A lone tryptophan sits on a helix of the target, a carrier domain-containing protein from Propionibacteriales, near acidic side chains and stretches of loop. The binder is a nanobody, numbered sequentially along its chain rather than by an antibody scheme. All structures and binding effects here are model predictions, not experimental findings.

Target: MTLPTPDITSVTTQDAWDAELRSALDGLLADDALAAAFAAPDSDVFALGLDSVRAFELLDRLLDAGADIDFGEFTRRPTVSYLREQGLQIQP

Starting nanobody: QVQLQESGGGLVQPGGSLRLSCAASGSISRLFFVGWYRQDPGKGRELVALIYRVGIIEYAGSVKGRFTISRDNAKNTVYLEMSSLKPEDTAVYYCNAIRLGRGGLSENFWGQGTQVTVSS

Backbone model:
Amino acid sequence: MTLPTPDITSVTTQDAWDAELRSALDGLLADDALAAAFAAPDSDVFALGLDSVRAFELLDRLLDAGADIDFGEFTRRPTVSYLREQGLQIQP
Amino acid sequence: QVQLQESGGGLVQPGGSLRLSCAASGSISRLFFVGWYRQDPGKGRELVALIYRVGIIEYAGSVKGRFTISRDNAKNTVYLEMSSLKPEDTAVYYCNAIRLGRGGLSENFWGQGTQVTVSS
Repeated sequence: MTLPTPDITSVTTQDAWDAELRSALDGLLADDALAAAFAAPDSDVFALGLDSVRAFELLDRLLDAGADIDFGEFTRRPTVSYLREQGLQIQP
Repeated sequence: QVQLQESGGGLVQPGGSLRLSCAASGSISRLFFVGWYRQDPGKGRELVALIYRVGIIEYAGSVKGRFTISRDNAKNTVYLEMSSLKPEDTAVYYCNAIRLGRGGLSENFWGQGTQVTVSS
């Protein structure tokens, strides 16, 4: 019997991951910067006020949610778009 | 790893109620979502309800207003309260959970299933 595959590409699943990202960034960016980062998801969050200490804290919070993100890769593309890509893959 | 154990299935008359439980061997607060799928013999799976780590809940249209999903993190258990049951709800109900994995990969866990039969 083939195991059923959950629909992880649903709008609800994407909304749930965005909620995790917003929660993880809360308090690490000013409220207006946080809103800007999500309104323009290719924006550089360091330019929006995220410093390197808070970037480590962000990734630590996301690790608690189960997403193990490489710091070096994040600093090459420090955007909400990149973070969105990290949470919604199923192992083959 | 995470093991999921369903209970609470059985035979019930139309219009009746059942409560399904899904007990996890680990903390459910670290799972991206936990929920329920169902499957009739010879048919594909159907989503019933999911509860996400952040508290977002999703129901299939066919069960909205009749089924309620909830969780108790202290007991590592997710519940499905089923009311106004119909013969069409007859199926094996499976608990399902996703944990986000390393490098963006996710781990998918399934229970063994519990039979729900709605018949007069």

Each variant is built on the incumbent, the best design so far, and compared with it. Substitutions always refer to the nanobody.

We begin with R53K/V54Y in CDR2 and G101K in CDR3. The starting design has no reliable pose, so the old residues have no assignable partners. The substitutions are predicted to destabilize the complex. The variant is no easier to place, leaving no contacts to explain why.

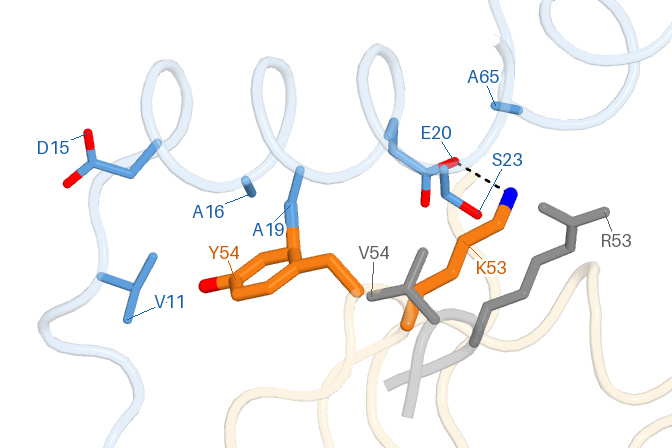
R53K and V54Y near target A16, A19 and E20, with old side chains gray, new ones orange and target residues blue. Each close-up shows one of several predicted models, with close polar atoms joined by dashes; the description keeps to bonds found in a majority of the models.

R102S/L105G/S106Q alters CDR3 of the same unplaced design. According to the prediction, it binds better, and it becomes the incumbent. S102 lies against target D68, while G105 and Q106 find no steady partner. A smaller residue at 102 may let the loop approach, though the three effects cannot be separated.

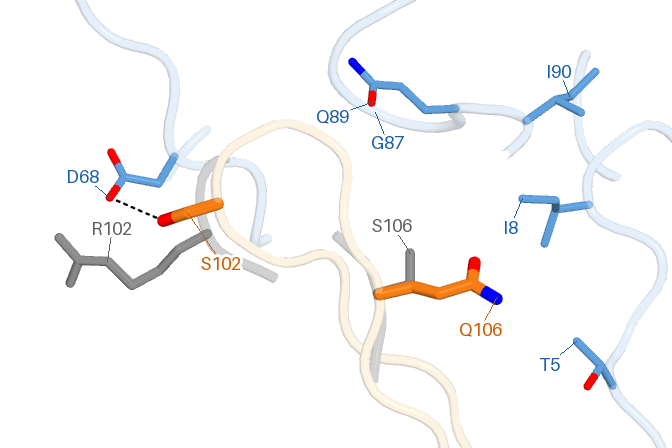
S106Q and R102S near target D68, Q89 and I90.

I57L/I98L/L100V reshapes three aliphatic side chains. I57 and I98 have no steady contacts, and L100 rests on target W17 and G66. Predicted binding is far stronger, and all three are carried forward. The pose shifts: L98 meets target I90, and V100 nestles among target W17, A67, Q86 and I90, pairing its backbone with G66 and D68. L57 stays free, while binder F32 gains target E20 and binder R99 hydrogen-bonds to the target's L63 backbone. Valine favors an extended backbone, which plausibly suits this pairing.

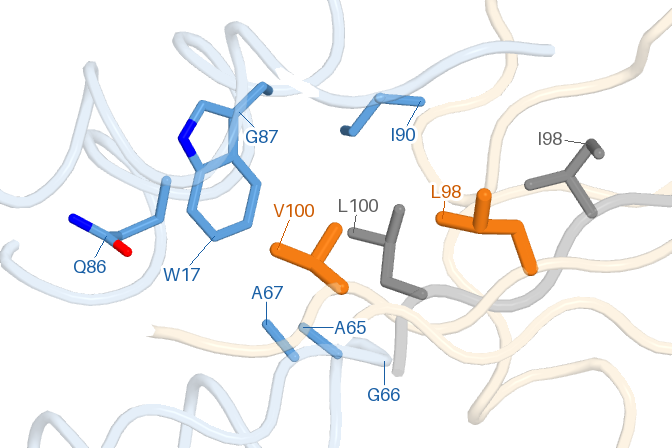
L100V and I98L near target W17, G66, A67 and I90.

F32T/Y52G/G103H changes two aromatics and a glycine. In CDR1, F32 covers target A16, W17, E20 and I90. Y52 lies along target T12, T13 and A16, hydrogen-bonding to T13, and the G103 backbone bonds to target Q86. Binding should be much weaker. No dependable pose remains, probably because two rings' worth of packing is gone.

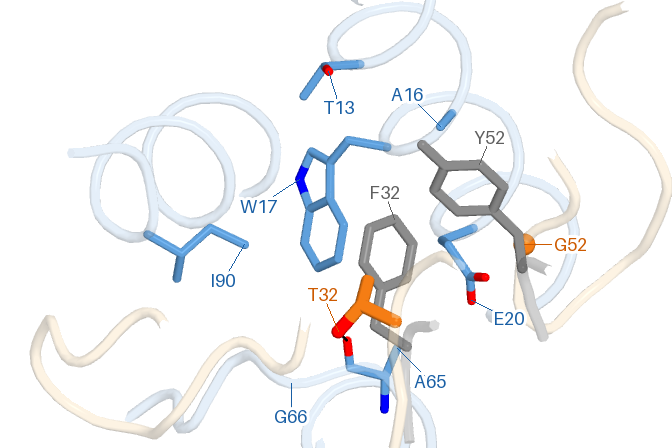
F32T and Y52G near target T13, A16, W17 and E20.

F32V/R99F/S102D changes the ring over target W17, the arginine bonded to target L63, and the serine that hydrogen-bonds to the backbone of target D68 and D70. The modelled complex is greatly destabilized and loses its defined pose. Valine likely underfills the ring's space, phenylalanine lacks arginine's side-chain donors, and aspartate brings negative charge toward an acidic loop.

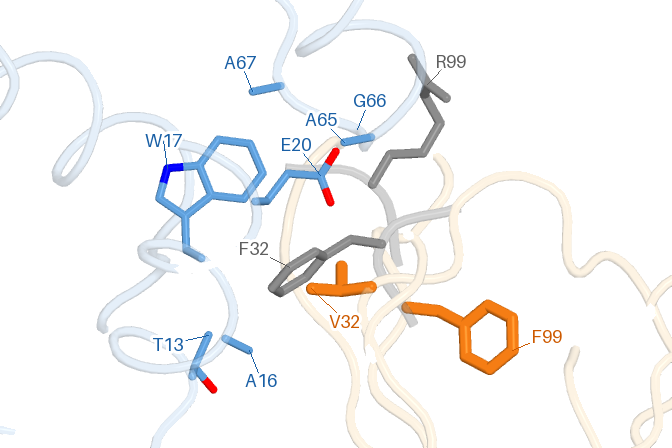
F32V and R99F near target W17, E20 and G66.

In S29A/V100I/G101D, S29 only grazes target D64, V100 holds the backbone pairing, and G101 brushes target D68 and Q86. The variant is predicted to bind worse than the incumbent. A29 changes little and I100 keeps valine's contacts, but D101 sits close to target D68, making charge repulsion the likeliest cost.

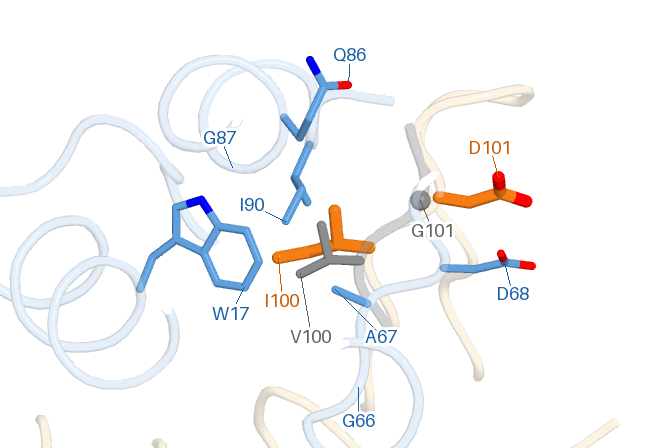
V100I and G101D near target W17, D68 and I90.

R30T/F32Y/Q106N replaces an arginine salt-bridged to target D64, the ring on target W17, and a glutamine skimming target Q89 to Q91. Predicted binding is far weaker, with no trustworthy pose. Threonine cannot keep the ion pair, and tyrosine's hydroxyl may sit poorly in a largely nonpolar space.

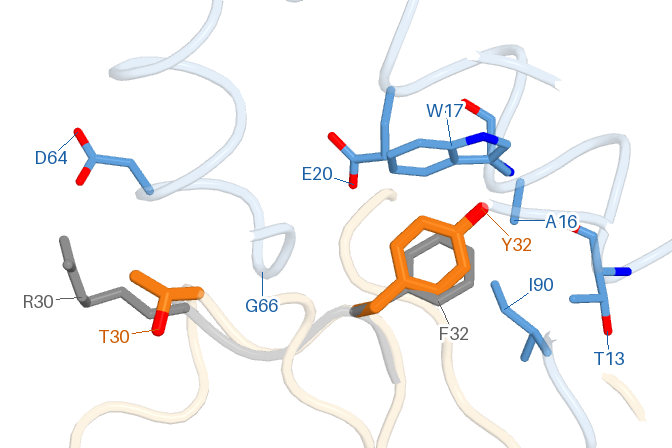
F32Y and R30T, laid onto the earlier pose, near target W17, E20 and D64.

L57A/G101E/S102T involves a leucine with no steady contact and the two residues beside target D68. These substitutions should weaken binding greatly. T102 still bonds to the target's loop backbone, but E101 crowds the like charge of D68. Binder R99 loses its bond to target L63, and V100 leaves target W17. Repulsion and threonine's extra methyl may together unseat CDR3.

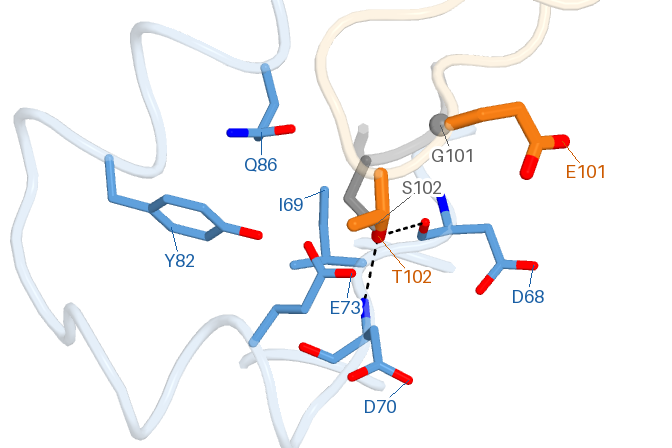
S102T and G101E near target D68, D70 and E73.

Y52F/V100L/Q106S removes the hydroxyl at the position bonded to target T13, enlarges the valine on target W17, and shortens the glutamine near target Q91. The computed complex is much less stable. F52 keeps its packing without the hydrogen bond, and S106 stays peripheral. The pose shifts, L100 lacks the backbone pairing, and binder R30 loses target D64. Losing these polar anchors together probably explains the drop.

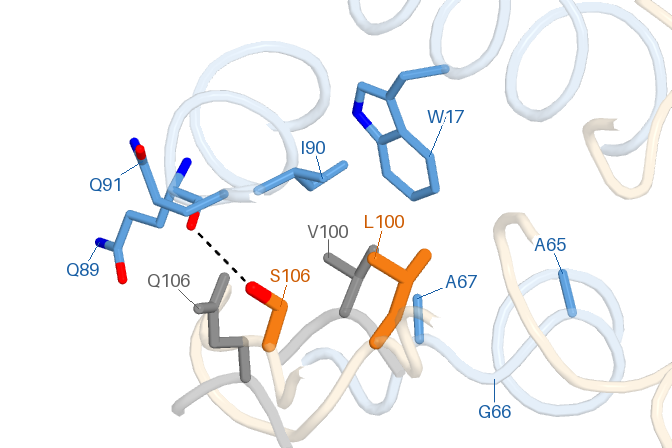
V100L and Q106S near target W17, G66 and Q91.

Y52L/R53H/E58H reworks CDR2, where Y52 bonds to target T13, R53 forms a salt bridge with target E20, and E58 touches target T12. The prediction has it binding far worse, without a settled pose. Leucine offers no hydroxyl, and histidine, short and mostly neutral, is presumably a poor partner for E20.

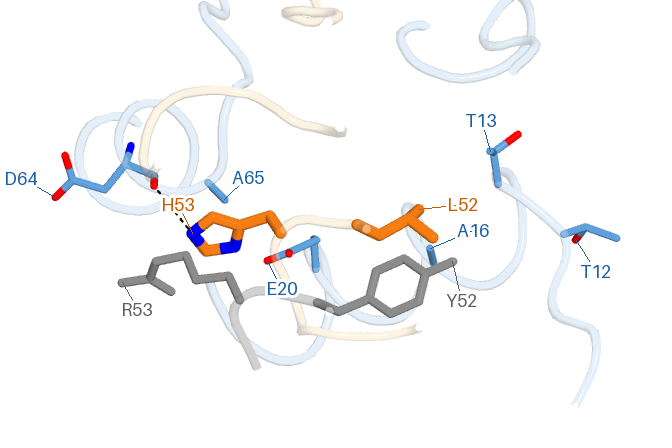
R53H and Y52L near target T13, A16 and E20.

In F33L/R99H/G101E, F33 rests on the target's terminal P92, R99 reaches target L63 and G66, and G101 borders target D68. Against the incumbent, modelled binding is much weaker, and the nanobody cannot be placed reliably. Histidine may fall short of L63, while glutamate again adds acid near acid.

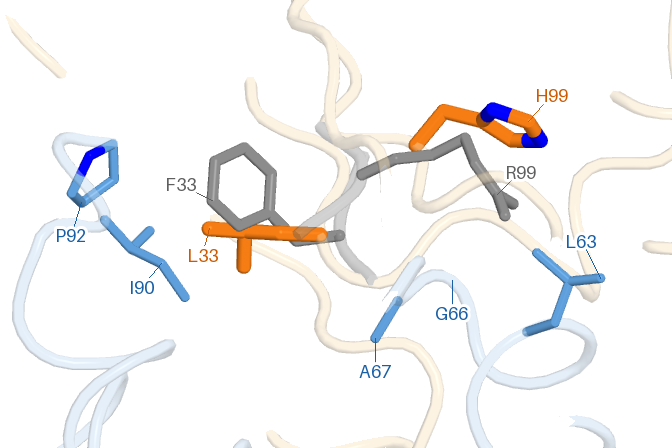
R99H and F33L, laid onto the earlier pose, near target L63, G66 and P92.

R30N/F32M/G103L changes the partners of target D64, W17 and Q86, respectively. Binding is expected to be far weaker. The pose is undefined, so I can only suggest that methionine poorly mimics a flat ring, asparagine forfeits the charge pair, or leucine strains the loop.

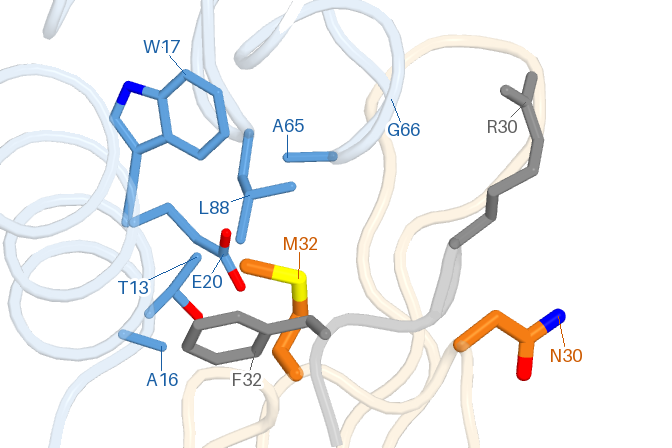
F32M and R30N near target W17, E20 and G66.

Y52R/E58T/R99L replaces both residues lying on target T12 and the arginine bonded to target L63. It is predicted to destabilize the complex severely, and no clear pose emerges. Despite the target's acidity, position 52 faces threonines and alanine, which probably suit a ring better than a charge. Leucine also cannot replace arginine's hydrogen bond.

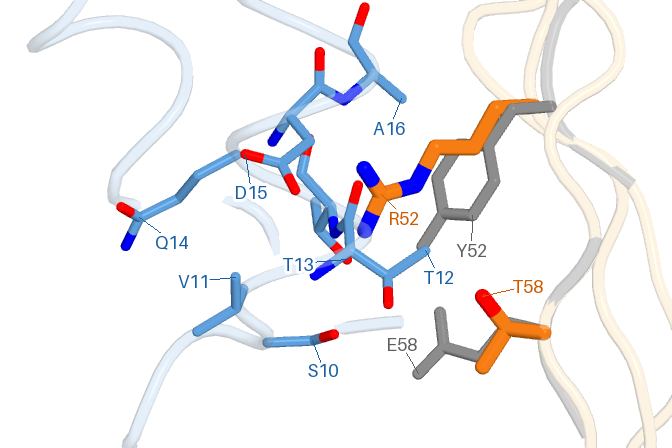
Y52R and E58T, laid onto the earlier pose, near target T12, T13 and A16.

S29R/V100L/G101Y enlarges three residues: S29 near target D64, V100 on target W17, and G101 beside target D68. The variant is predicted to bind far worse. R29 gains no salt bridge, L100 keeps valine's contacts, and Y101 leans on D68, but binder R99 lets go of target L63 and G66. Added bulk may displace that neighbor.

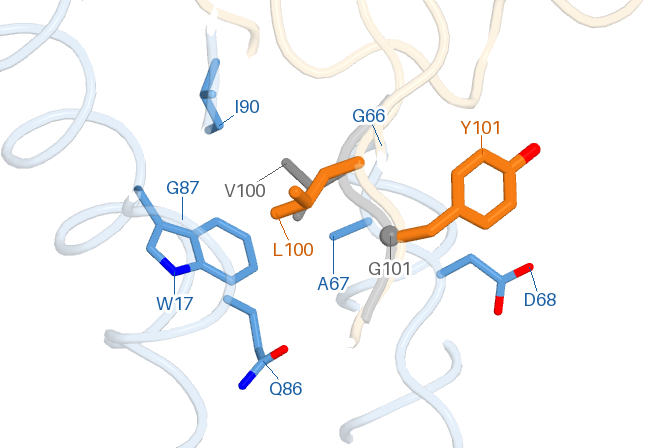
V100L and G101Y near target W17, G66 and D68.

F32Y/V54Y/G101D changes the ring on target W17, the valine against target A16, A19 and E20, and the glycine by target D68. Computed binding is much weaker, with no credible pose. Two tyrosines may overcrowd the helix face, and the aspartate could add repulsion.

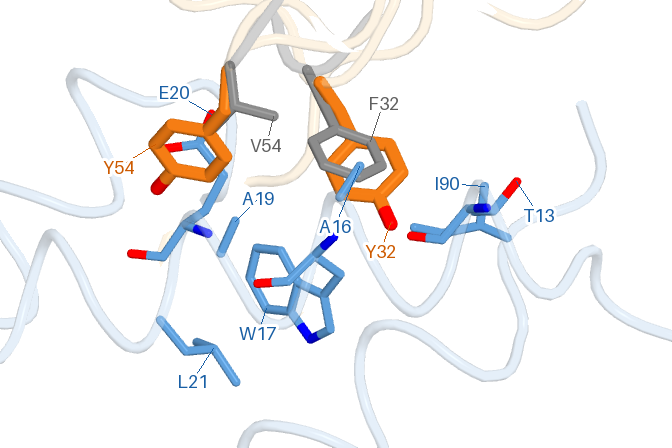
F32Y and V54Y, laid onto the earlier pose, near target A16, W17, A19 and E20.

V100L/G101R/N108D alters the valine paired with the target's loop, the glycine near target D68, and an asparagine without a steady partner. It should make binding weaker. R101 does form a salt bridge with D68, L100 keeps valine's contacts, and D108 stays free. However, binder R99 loses its bond to target L63 and R53 packs less on target E20, losses the new ion pair apparently cannot offset.

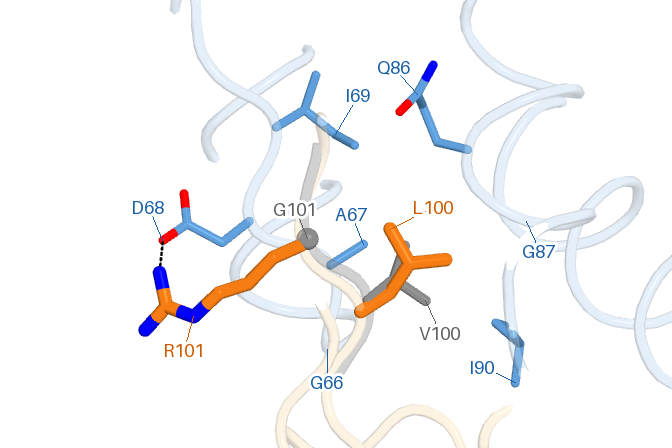
V100L and G101R near target G66, D68 and Q86.

In L31Y/F33S/G101L, L31 grazes target A65 and G66, F33 rests on target P92, and G101 brushes target D68 and Q86. The substitutions are predicted to stabilize the complex, and all are kept. Y31 and L101 touch the target only lightly, S33 has no steady partner, and binder V100 loses target Q86. The contacts do not explain the gain.

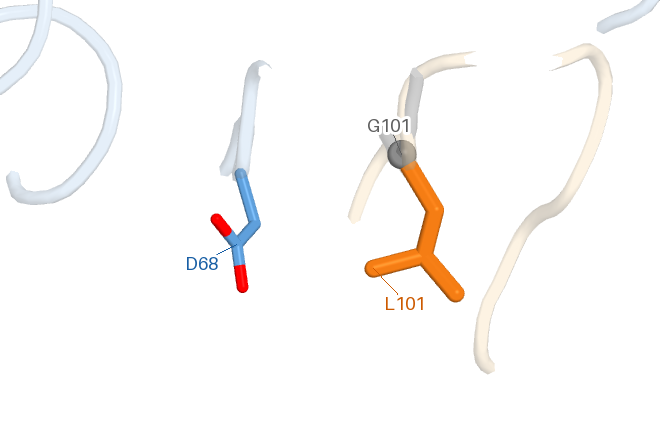
G101L beside target D68.

That variant is the best overall, predicted to bind far better than the start and with a well-defined interface. It carries L31Y/F33S/I57L/I98L/L100V/G101L/R102S/L105G/S106Q.

Final nanobody: QVQLQESGGGLVQPGGSLRLSCAASGSISRYFSVGWYRQDPGKGRELVALIYRVGILEYAGSVKGRFTISRDNAKNTVYLEMSSLKPEDTAVYYCNALRVLSGGGQENFWGQGTQVTVSS

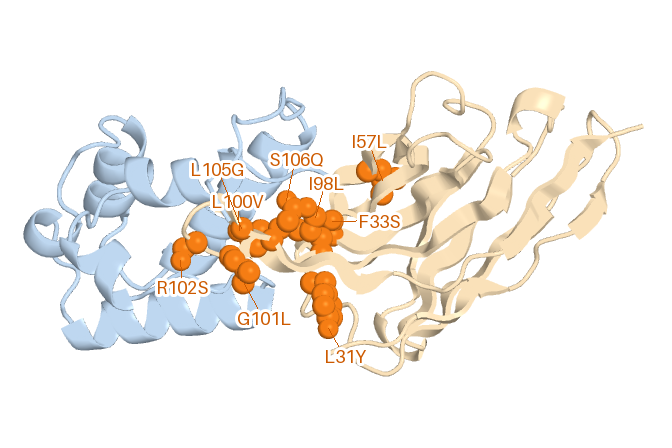
The final complex, target pale blue and binder pale orange, with side chains that differ from the start as orange spheres.

The predictions favor a nonpolar core over target W17 and I90, supplied by binder F32, L98 and a compact V100. They favor backbone pairing with the target's G66 to D70 loop through V100 and a small S102, with G103 bonding to target Q86. Along the target's helix, position 52 suits a tyrosine that both packs and bonds to T13, and 54 a modest hydrophobe. Arginines at 30, 53 and 99 reach target D64, E20 and the L63 backbone.

The predictions disfavor acids at binder 101 or 102, leucine at 100, and replacing F32, Y52 or those arginines. Leucine is accommodated at 101, and 33 does not need its ring. Because substitutions always came in threes, these preferences are inferences rather than isolated effects.